Minibinder design against the molybdopterin synthase sulfur carrier subunit

A phenylalanine on a loop near the N terminus is the landmark of this site on the molybdopterin synthase sulfur carrier subunit. Around it lie nonpolar side chains on neighbouring strands, a second loop bearing two glutamates and another phenylalanine, and the C-terminal tail.

Target sequence: MKVLYFAEIKEILQKDTDQFQIDDEMTVEAFKQYLFEKYPEIDGKKFQIALNEEFVQPHEKINQSDVVALIPPVSGG

Starting minibinder, 84 residues: SMQYERFFGALFKKSRGILRGMQARGEEISEADVERLAERVYQELVGRFNVSEAEKALIRETHLAVLKAGLERHRKQVARARAQ

Structure prediction before any mutation:
């Protein structure tokens, strides 16, 4: 699973992409929890998740072949 | 904000539709094609939404990066299908 980071998330993590190996499908909600455990420095930051060029809901599933983008809001919006 | 998310959604929806049409016609899609498409779609839609200059910059970067990653994913899928 390929992950793309933008704006403040990219700045905090000091990278613009990541590659994760997942054994099974996981929900968007579960992925966010996994990400916060791995990178506590972004815990509590707000962002939307786009899955393969579409914003998705927390219950939707992510698999190993997907592209996941973390899209935070900008200041003032 | 609602405007920012709606603009992003509109960009993805339009660019995805065009790319899927090209793929359905069997067209080979280059990175340059994706770059031109992203810019064209952005310019068609940007005037319809009240977003800041900072929001515009993030949208342009994000939209293009996601489309490029999607192109690479598509190429891998096509390569696997042709190797069968």
């Amino acid at each position: 699973m390929k992950v793309l980071y933008f704006a403040e998330i990219k700045e905090i993590l000091q990278k613009d992409t990541d590659q994760f190996q997942i054994d099974d499908e996981m929900t968007v909600e579960a992925f966010k929890q996994y990400l916060f455990e791995k990178y506590p420095e972004i815990d509590g930051k707000k962002f939307q998740i786009a899955l393969n060029e579409e914003f998705v809901q927390p219950h939707e599933k992510i698999n190993q072949s997907d592209v996941v983008a973390l899209i935070p809001p900008v200041s003032g919006g | 904000s609602m405007q920012y998310e709606r603009f992003f959604g509109a960009l993805f929806k339009k660019s995805r539709g065009i790319l899927r049409g090209m793929q359905a016609r069997g067209e080979e899609i280059s990175e340059a094609d994706v770059e031109r498409l992203a810019e064209r779609v952005y310019q068609e839609l940007v005037g319809r939404f009240n977003v800041s200059e900072a929001e515009k910059a993030l949208i342009r970067e994000t939209h293009l990066a996601v489309l490029k990653a999607g192109l690479e994913r598509h190429r891998k899928q096509v390569a696997r299908a042709r190797a069968q």

The binder meets the site with its first and third helices. The first faces target Q48, E53, E54 and F55, while the third runs from target V74 past the landmark F6 to V67. All structures and outcomes described here come from computation, and none has been measured in the laboratory. Each round edits the running best, initially the starting design, and is judged against it.

Round 1. Replacing A with E at position 54 leaves predicted binding about the same. The alanine, early in the binder's third helix, only grazes target V74, whereas the longer glutamate rests against it. The added contact brings no clear benefit, and the replacement is not kept.

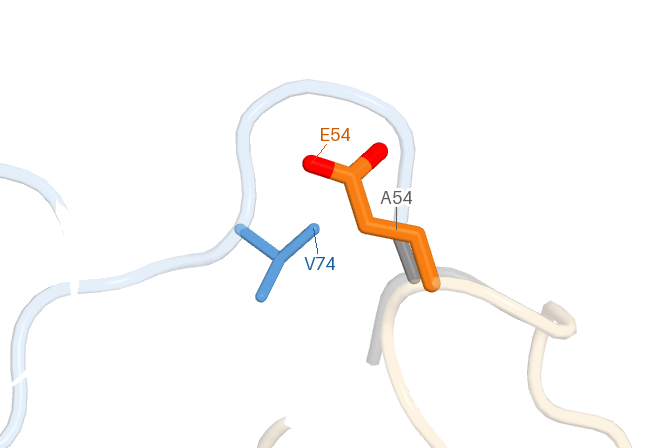
A to E at binder position 54, with the old side chain in gray, the new one in orange and target V74 in blue. Only one of the repeated predictions is pictured each time, with dashes for its possible hydrogen bonds; the description keeps to bonds found in a majority of the models.

Round 2. A to F at position 69 is predicted to diminish binding. The binder's alanine sits against V67 on a target strand, and with phenylalanine there is no reliable model of the complex. A likely reading is that the helix lies too close to the strand to admit a ring where a methyl group fits.

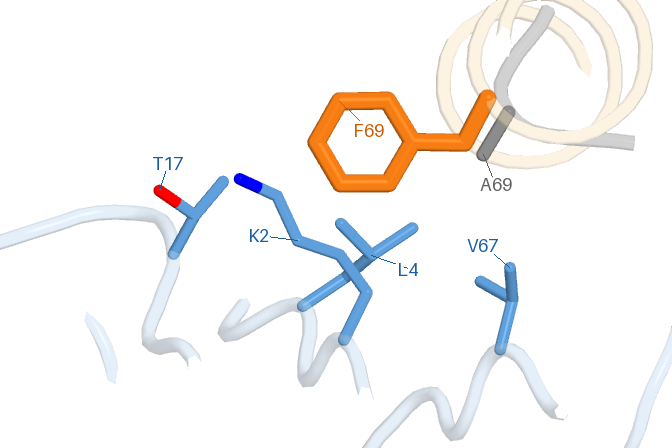
A to F at binder position 69, with target K2, L4, T17 and V67.

Round 3. With V to D at position 66, the design comes out far behind in the prediction. The valine, on the binder's third helix, leans on target E53; the aspartate variant cannot be placed with confidence. Aspartate removes nonpolar surface and would bring a negative charge up to an acidic residue, either of which could be costly.

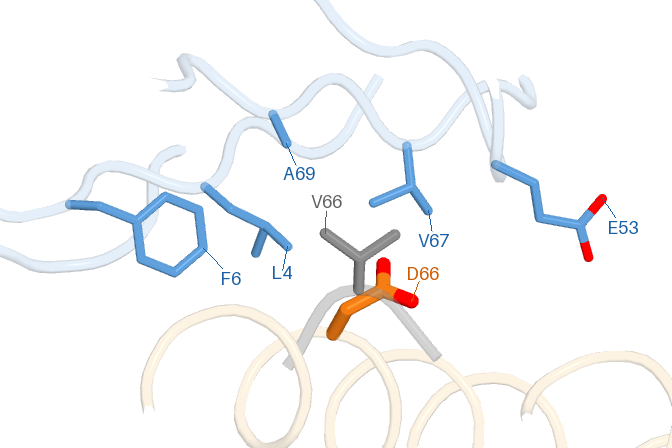
V to D at binder position 66, with target L4, F6, E53, V67 and A69.

Round 4. The variant with T to R at position 62 is predicted to bind much more weakly. The binder's threonine lies against target F6 and I71, both hydrophobic. Arginine's own contacts are uncertain, but a long, charged side chain would probably find neither room nor a compensating partner on this patch.

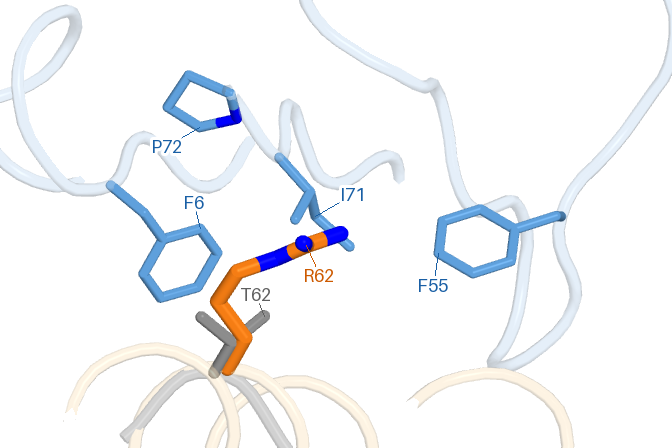
T to R at binder position 62, laid onto the earlier design's pose, with target F6, F55, I71 and P72.

Round 5. V to R at position 66 comes out behind in the prediction. A positive charge might seem suited to target E53, which the valine touches, yet no dependable arrangement emerges to support a salt bridge. Since both charges fare worse than valine, this position appears to prefer compact, nonpolar packing.

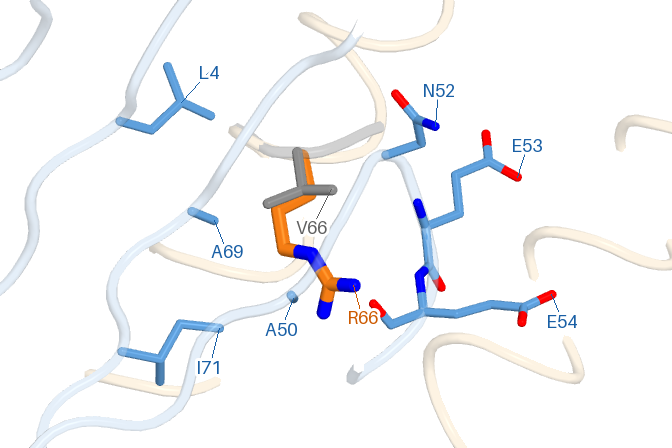
V to R at binder position 66, with nearby target residues including A50, N52, E53 and E54.

Round 6. T to L at position 62 makes little difference to the prediction. Leucine meets target F6 and I71 just as threonine does, while binder L58 shifts from target A7 to F6. Greater hydrophobicity alone is apparently not enough here, and the starting design remains the running best.

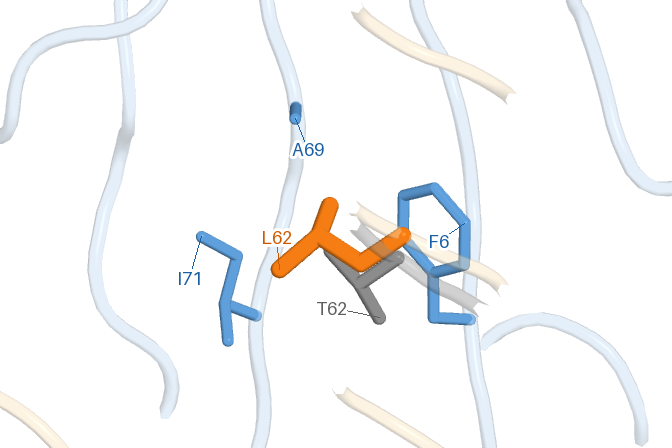
T to L at binder position 62, with target F6, A69 and I71.

Round 7. Together, G to F at position 9 and F to K at position 12 are predicted to diminish binding sharply. On the binder's first helix, G9 just brushes target F55 and F12 lies against target E53. The variant has no trustworthy placement. Crowding at 9 and loss of the ring at 12 are both plausible causes, which this round cannot separate.

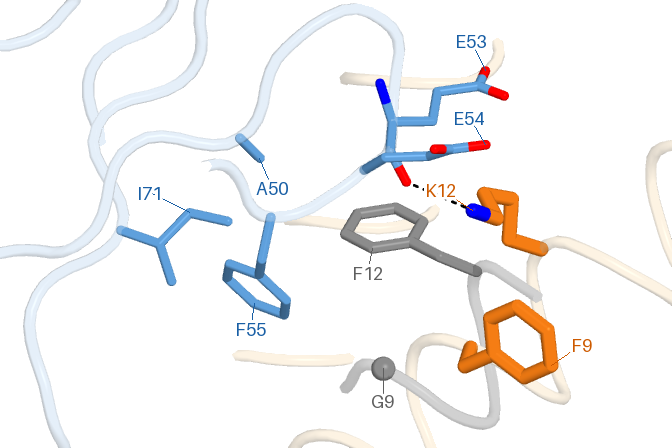
G to F at binder position 9 and F to K at position 12, with target A50, E53, E54, F55 and I71.

Round 8. On its own, F to K at position 12 also falls far behind in the prediction. Lysine could in principle pair with target E53, but the complex is again poorly defined. The inference is that the ring's broad packing surface matters more than a complementary charge. This replacement suffices for a large loss, so the effect of phenylalanine at binder position 9 stays unknown.

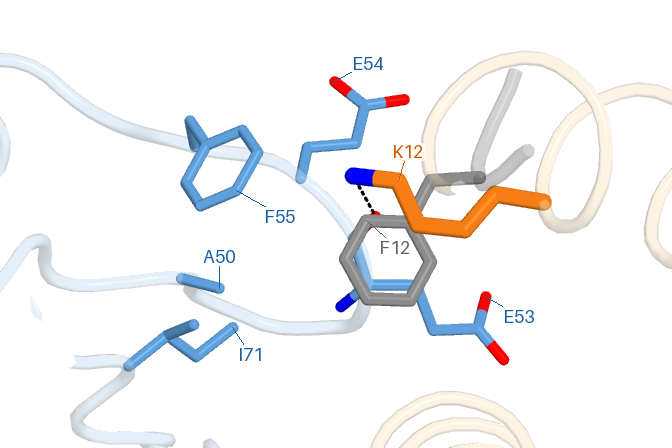
F to K at binder position 12, with target A50, E53, E54, F55 and I71.

Round 9. T to I at position 62 is predicted to boost binding greatly. Isoleucine keeps the contact with target F6 and, in this model, meets P72 in place of I71. Binder L58 moves from target A7 and V74 onto P72, and binder Y4 picks up V74. Isoleucine retains threonine's branched shape without the hydroxyl, which may seat the helix better beside the target's tail. Since leucine brings no such gain, fit probably matters along with hydrophobicity. This design becomes the running best.

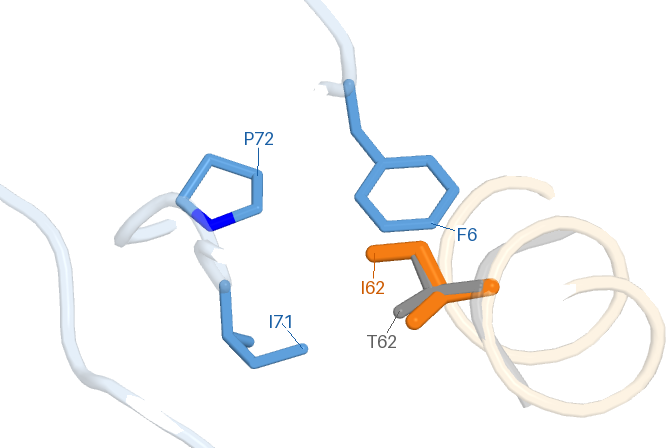
T to I at binder position 62, with target F6, I71 and P72.

Round 10. The prediction holds steady after S to D at position 30. This residue sits in a binder loop, where neither serine nor aspartate makes lasting contact with the target. The new charge has no evident partner across the interface and is not carried forward.

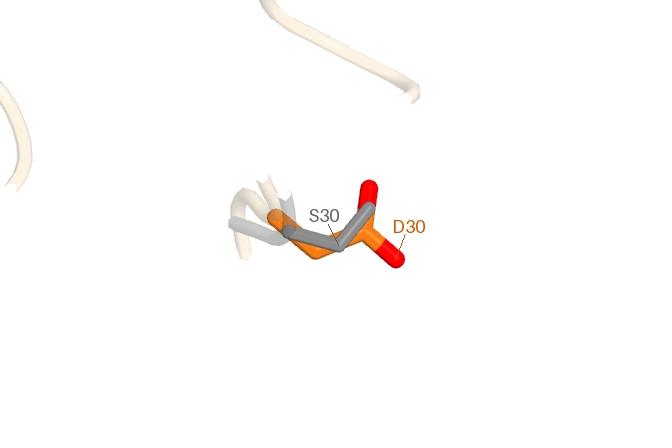
S to D at binder position 30, with no target residue near enough to draw.

Round 11. G to E at position 21 comes out about level with the running best. Neither residue engages the target from this part of the first helix. Elsewhere, binder E61 settles against target F6, but without a clear predicted benefit, so the glycine stays.

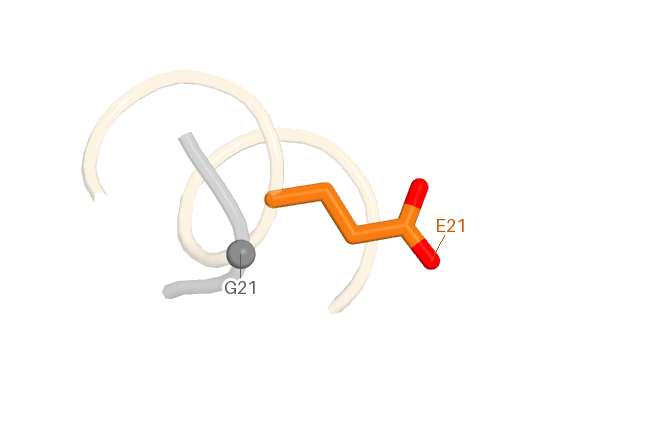
G to E at binder position 21, with no target residue in range.

Round 12. Pairing E to Q at position 61 with L to H at position 67 leaves predicted binding essentially unchanged. Neutral glutamine gives up the salt bridge to target K10 and only skims that lysine. Histidine lies more fully against target E53 than leucine does, and binder F12 gains contact with target A50. The loss and the gains may cancel, or each may be minor. Neither replacement is kept.

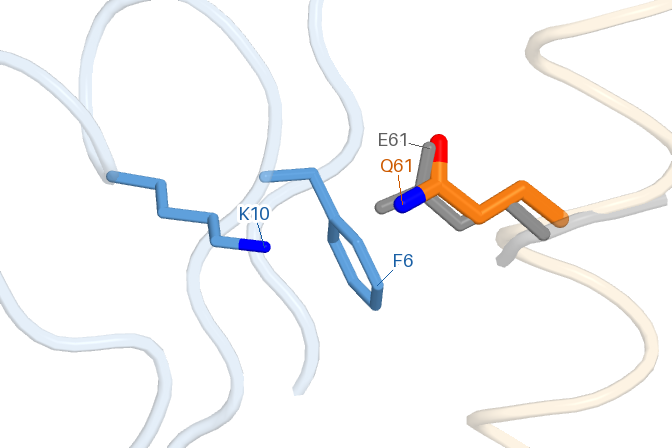
E to Q at binder position 61, with target F6 and K10.

Round 13. A variant combining E to T at position 55 and I to M at position 62 is predicted to bind about as tightly as the running best. Threonine preserves the contact with target V74, and methionine reaches target I71 as well as F6 and P72. Meanwhile, binder E5 loses its packing against target Q48, and binder L58 leaves P72. Flexible, nonpolar methionine seems able to stand in for isoleucine, at least in this pairing, but the running best retains E55 and I62.

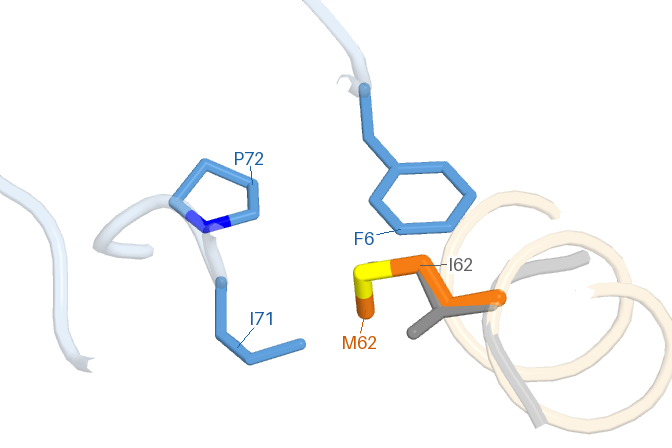
I to M at binder position 62, with target F6, I71 and P72.

Round 14. With E to L at position 5 and G to A at position 9, the design comes out ahead in the prediction. Leucine forfeits glutamate's hydrogen bond to target Q48 but still rests on that residue. Alanine sets a methyl group against target F55, which glycine hardly reaches, and it also generally favors a helix more than glycine does. Better nonpolar cover around F55 is a reasonable explanation, though neither replacement can be credited alone. Both enter the running best.

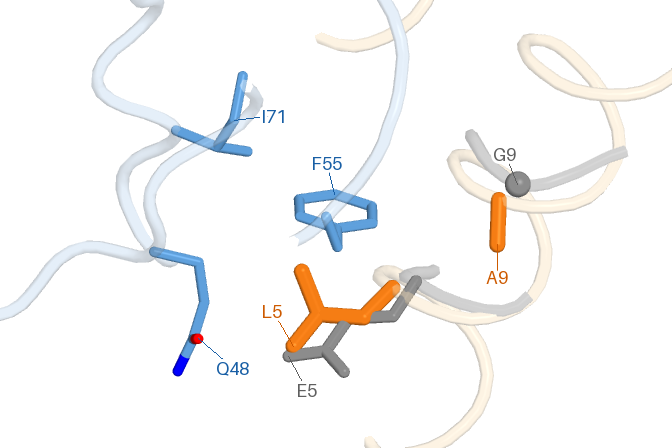
E to L at binder position 5 and G to A at position 9, with target Q48, F55 and I71.

Round 15. A to E at position 54, now made in the updated design, again has no appreciable effect on predicted binding. Here the alanine has no persistent partner, and glutamate makes only glancing contact with target S75. The position appears peripheral in both backgrounds and remains alanine.

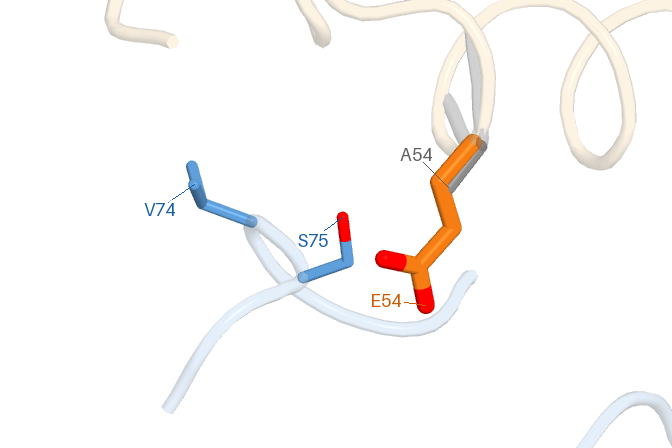
A to E at binder position 54, with target V74 and S75.

Round 16. After F to L at position 8, the binder is predicted to bind more tightly. Leucine touches the same target residues as the ring, F55 and I71, and binder E61 gains contact with target F6. That contact also appears in round 11 without benefit, so the contacts do not explain the result. The smaller side chain may simply fit more comfortably. The replacement joins the running best.

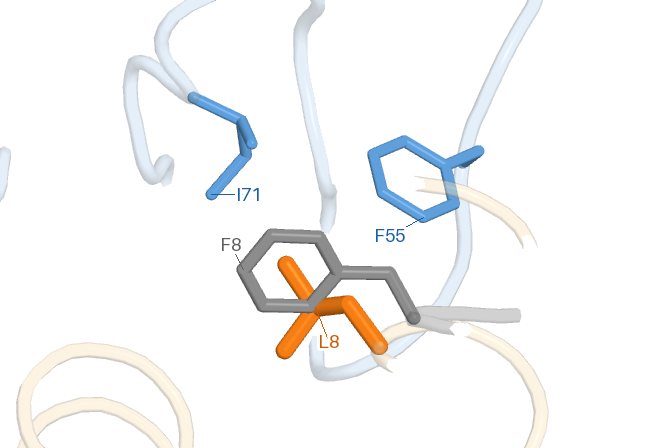
F to L at binder position 8, with target F55 and I71.

Round 17. G to A at position 17 scarcely moves the prediction. Although it directly follows binder R16, an interface residue, this position holds no consistent target contact with either amino acid. Any stabilization of the first helix does not show in the outcome, and glycine is retained.

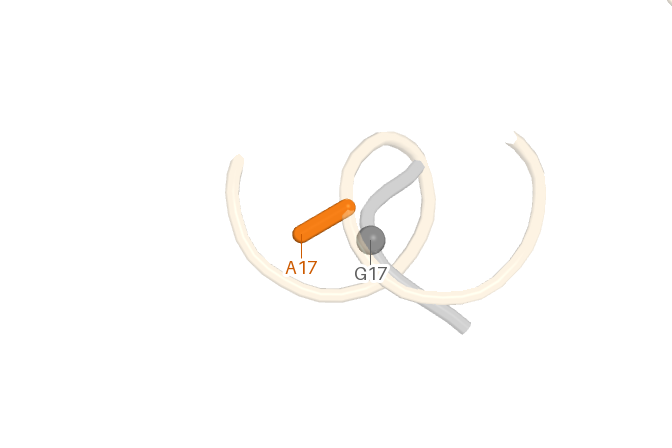
G to A at binder position 17, with no target residue close enough to show.

Round 18. The design carrying A to E at position 57 finishes roughly even in the prediction. Neither side chain engages the target, though contacts along its tail rearrange: binder E55 and L58 move to target V74 from S75 and P72 respectively, and binder Y4 loses target P73. Binder R73 also adds a hydrogen bond to target S65. These arrangements seem about equivalent, and the replacement is not adopted.

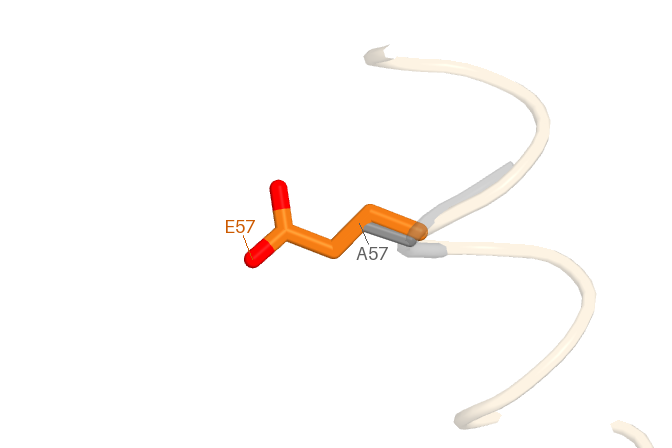
A to E at binder position 57, with no target residue near enough to appear.

The best design overall is the one from round 16, which comes out far ahead of the start in the prediction and has a confidently modelled interface. It carries E to L at position 5, F to L at position 8, G to A at position 9 and T to I at position 62.

Final sequence: SMQYLRFLAALFKKSRGILRGMQARGEEISEADVERLAERVYQELVGRFNVSEAEKALIREIHLAVLKAGLERHRKQVARARAQ

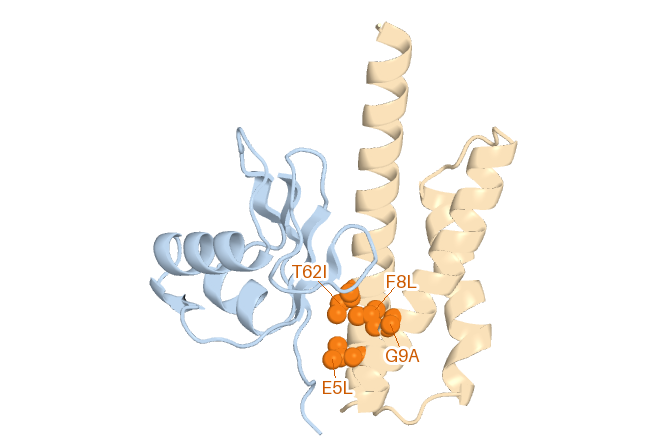
The whole final complex, with the target in pale blue, the binder in pale orange and the side chains that differ from the start as orange spheres.

The predictions favor a closely fitted nonpolar face over target F6, F55 and I71. On the binder's third helix, that means isoleucine at 62, which touches target F6 and I71 in the final model, with methionine a possible alternative. Compact V66 and A69 on the same helix lie against target E53 and V67 respectively. On the first helix, the favored set is leucine at 8, the pair of leucine at 5 and alanine at 9, and phenylalanine at 12. All of these meet target F55, and the ring at 12 also covers target E53.

Polar contacts border this core in the model. Binder Y4 and R16 hydrogen bond to the backbone of target P72 and E53, while binder E61, E72 and R73 form salt bridges with target K10, K2 and D66, in that order. Of these binder residues only E61 is varied, and its bridge appears dispensable in the pairing tried. The replacements at binder positions 17, 21, 30, 54 and 57 offer no clear gain. What the predictions disfavor is a bulky ring at 69 and a charge at 12, 62 or 66, even where the nearby target E53 seems to invite a positive one.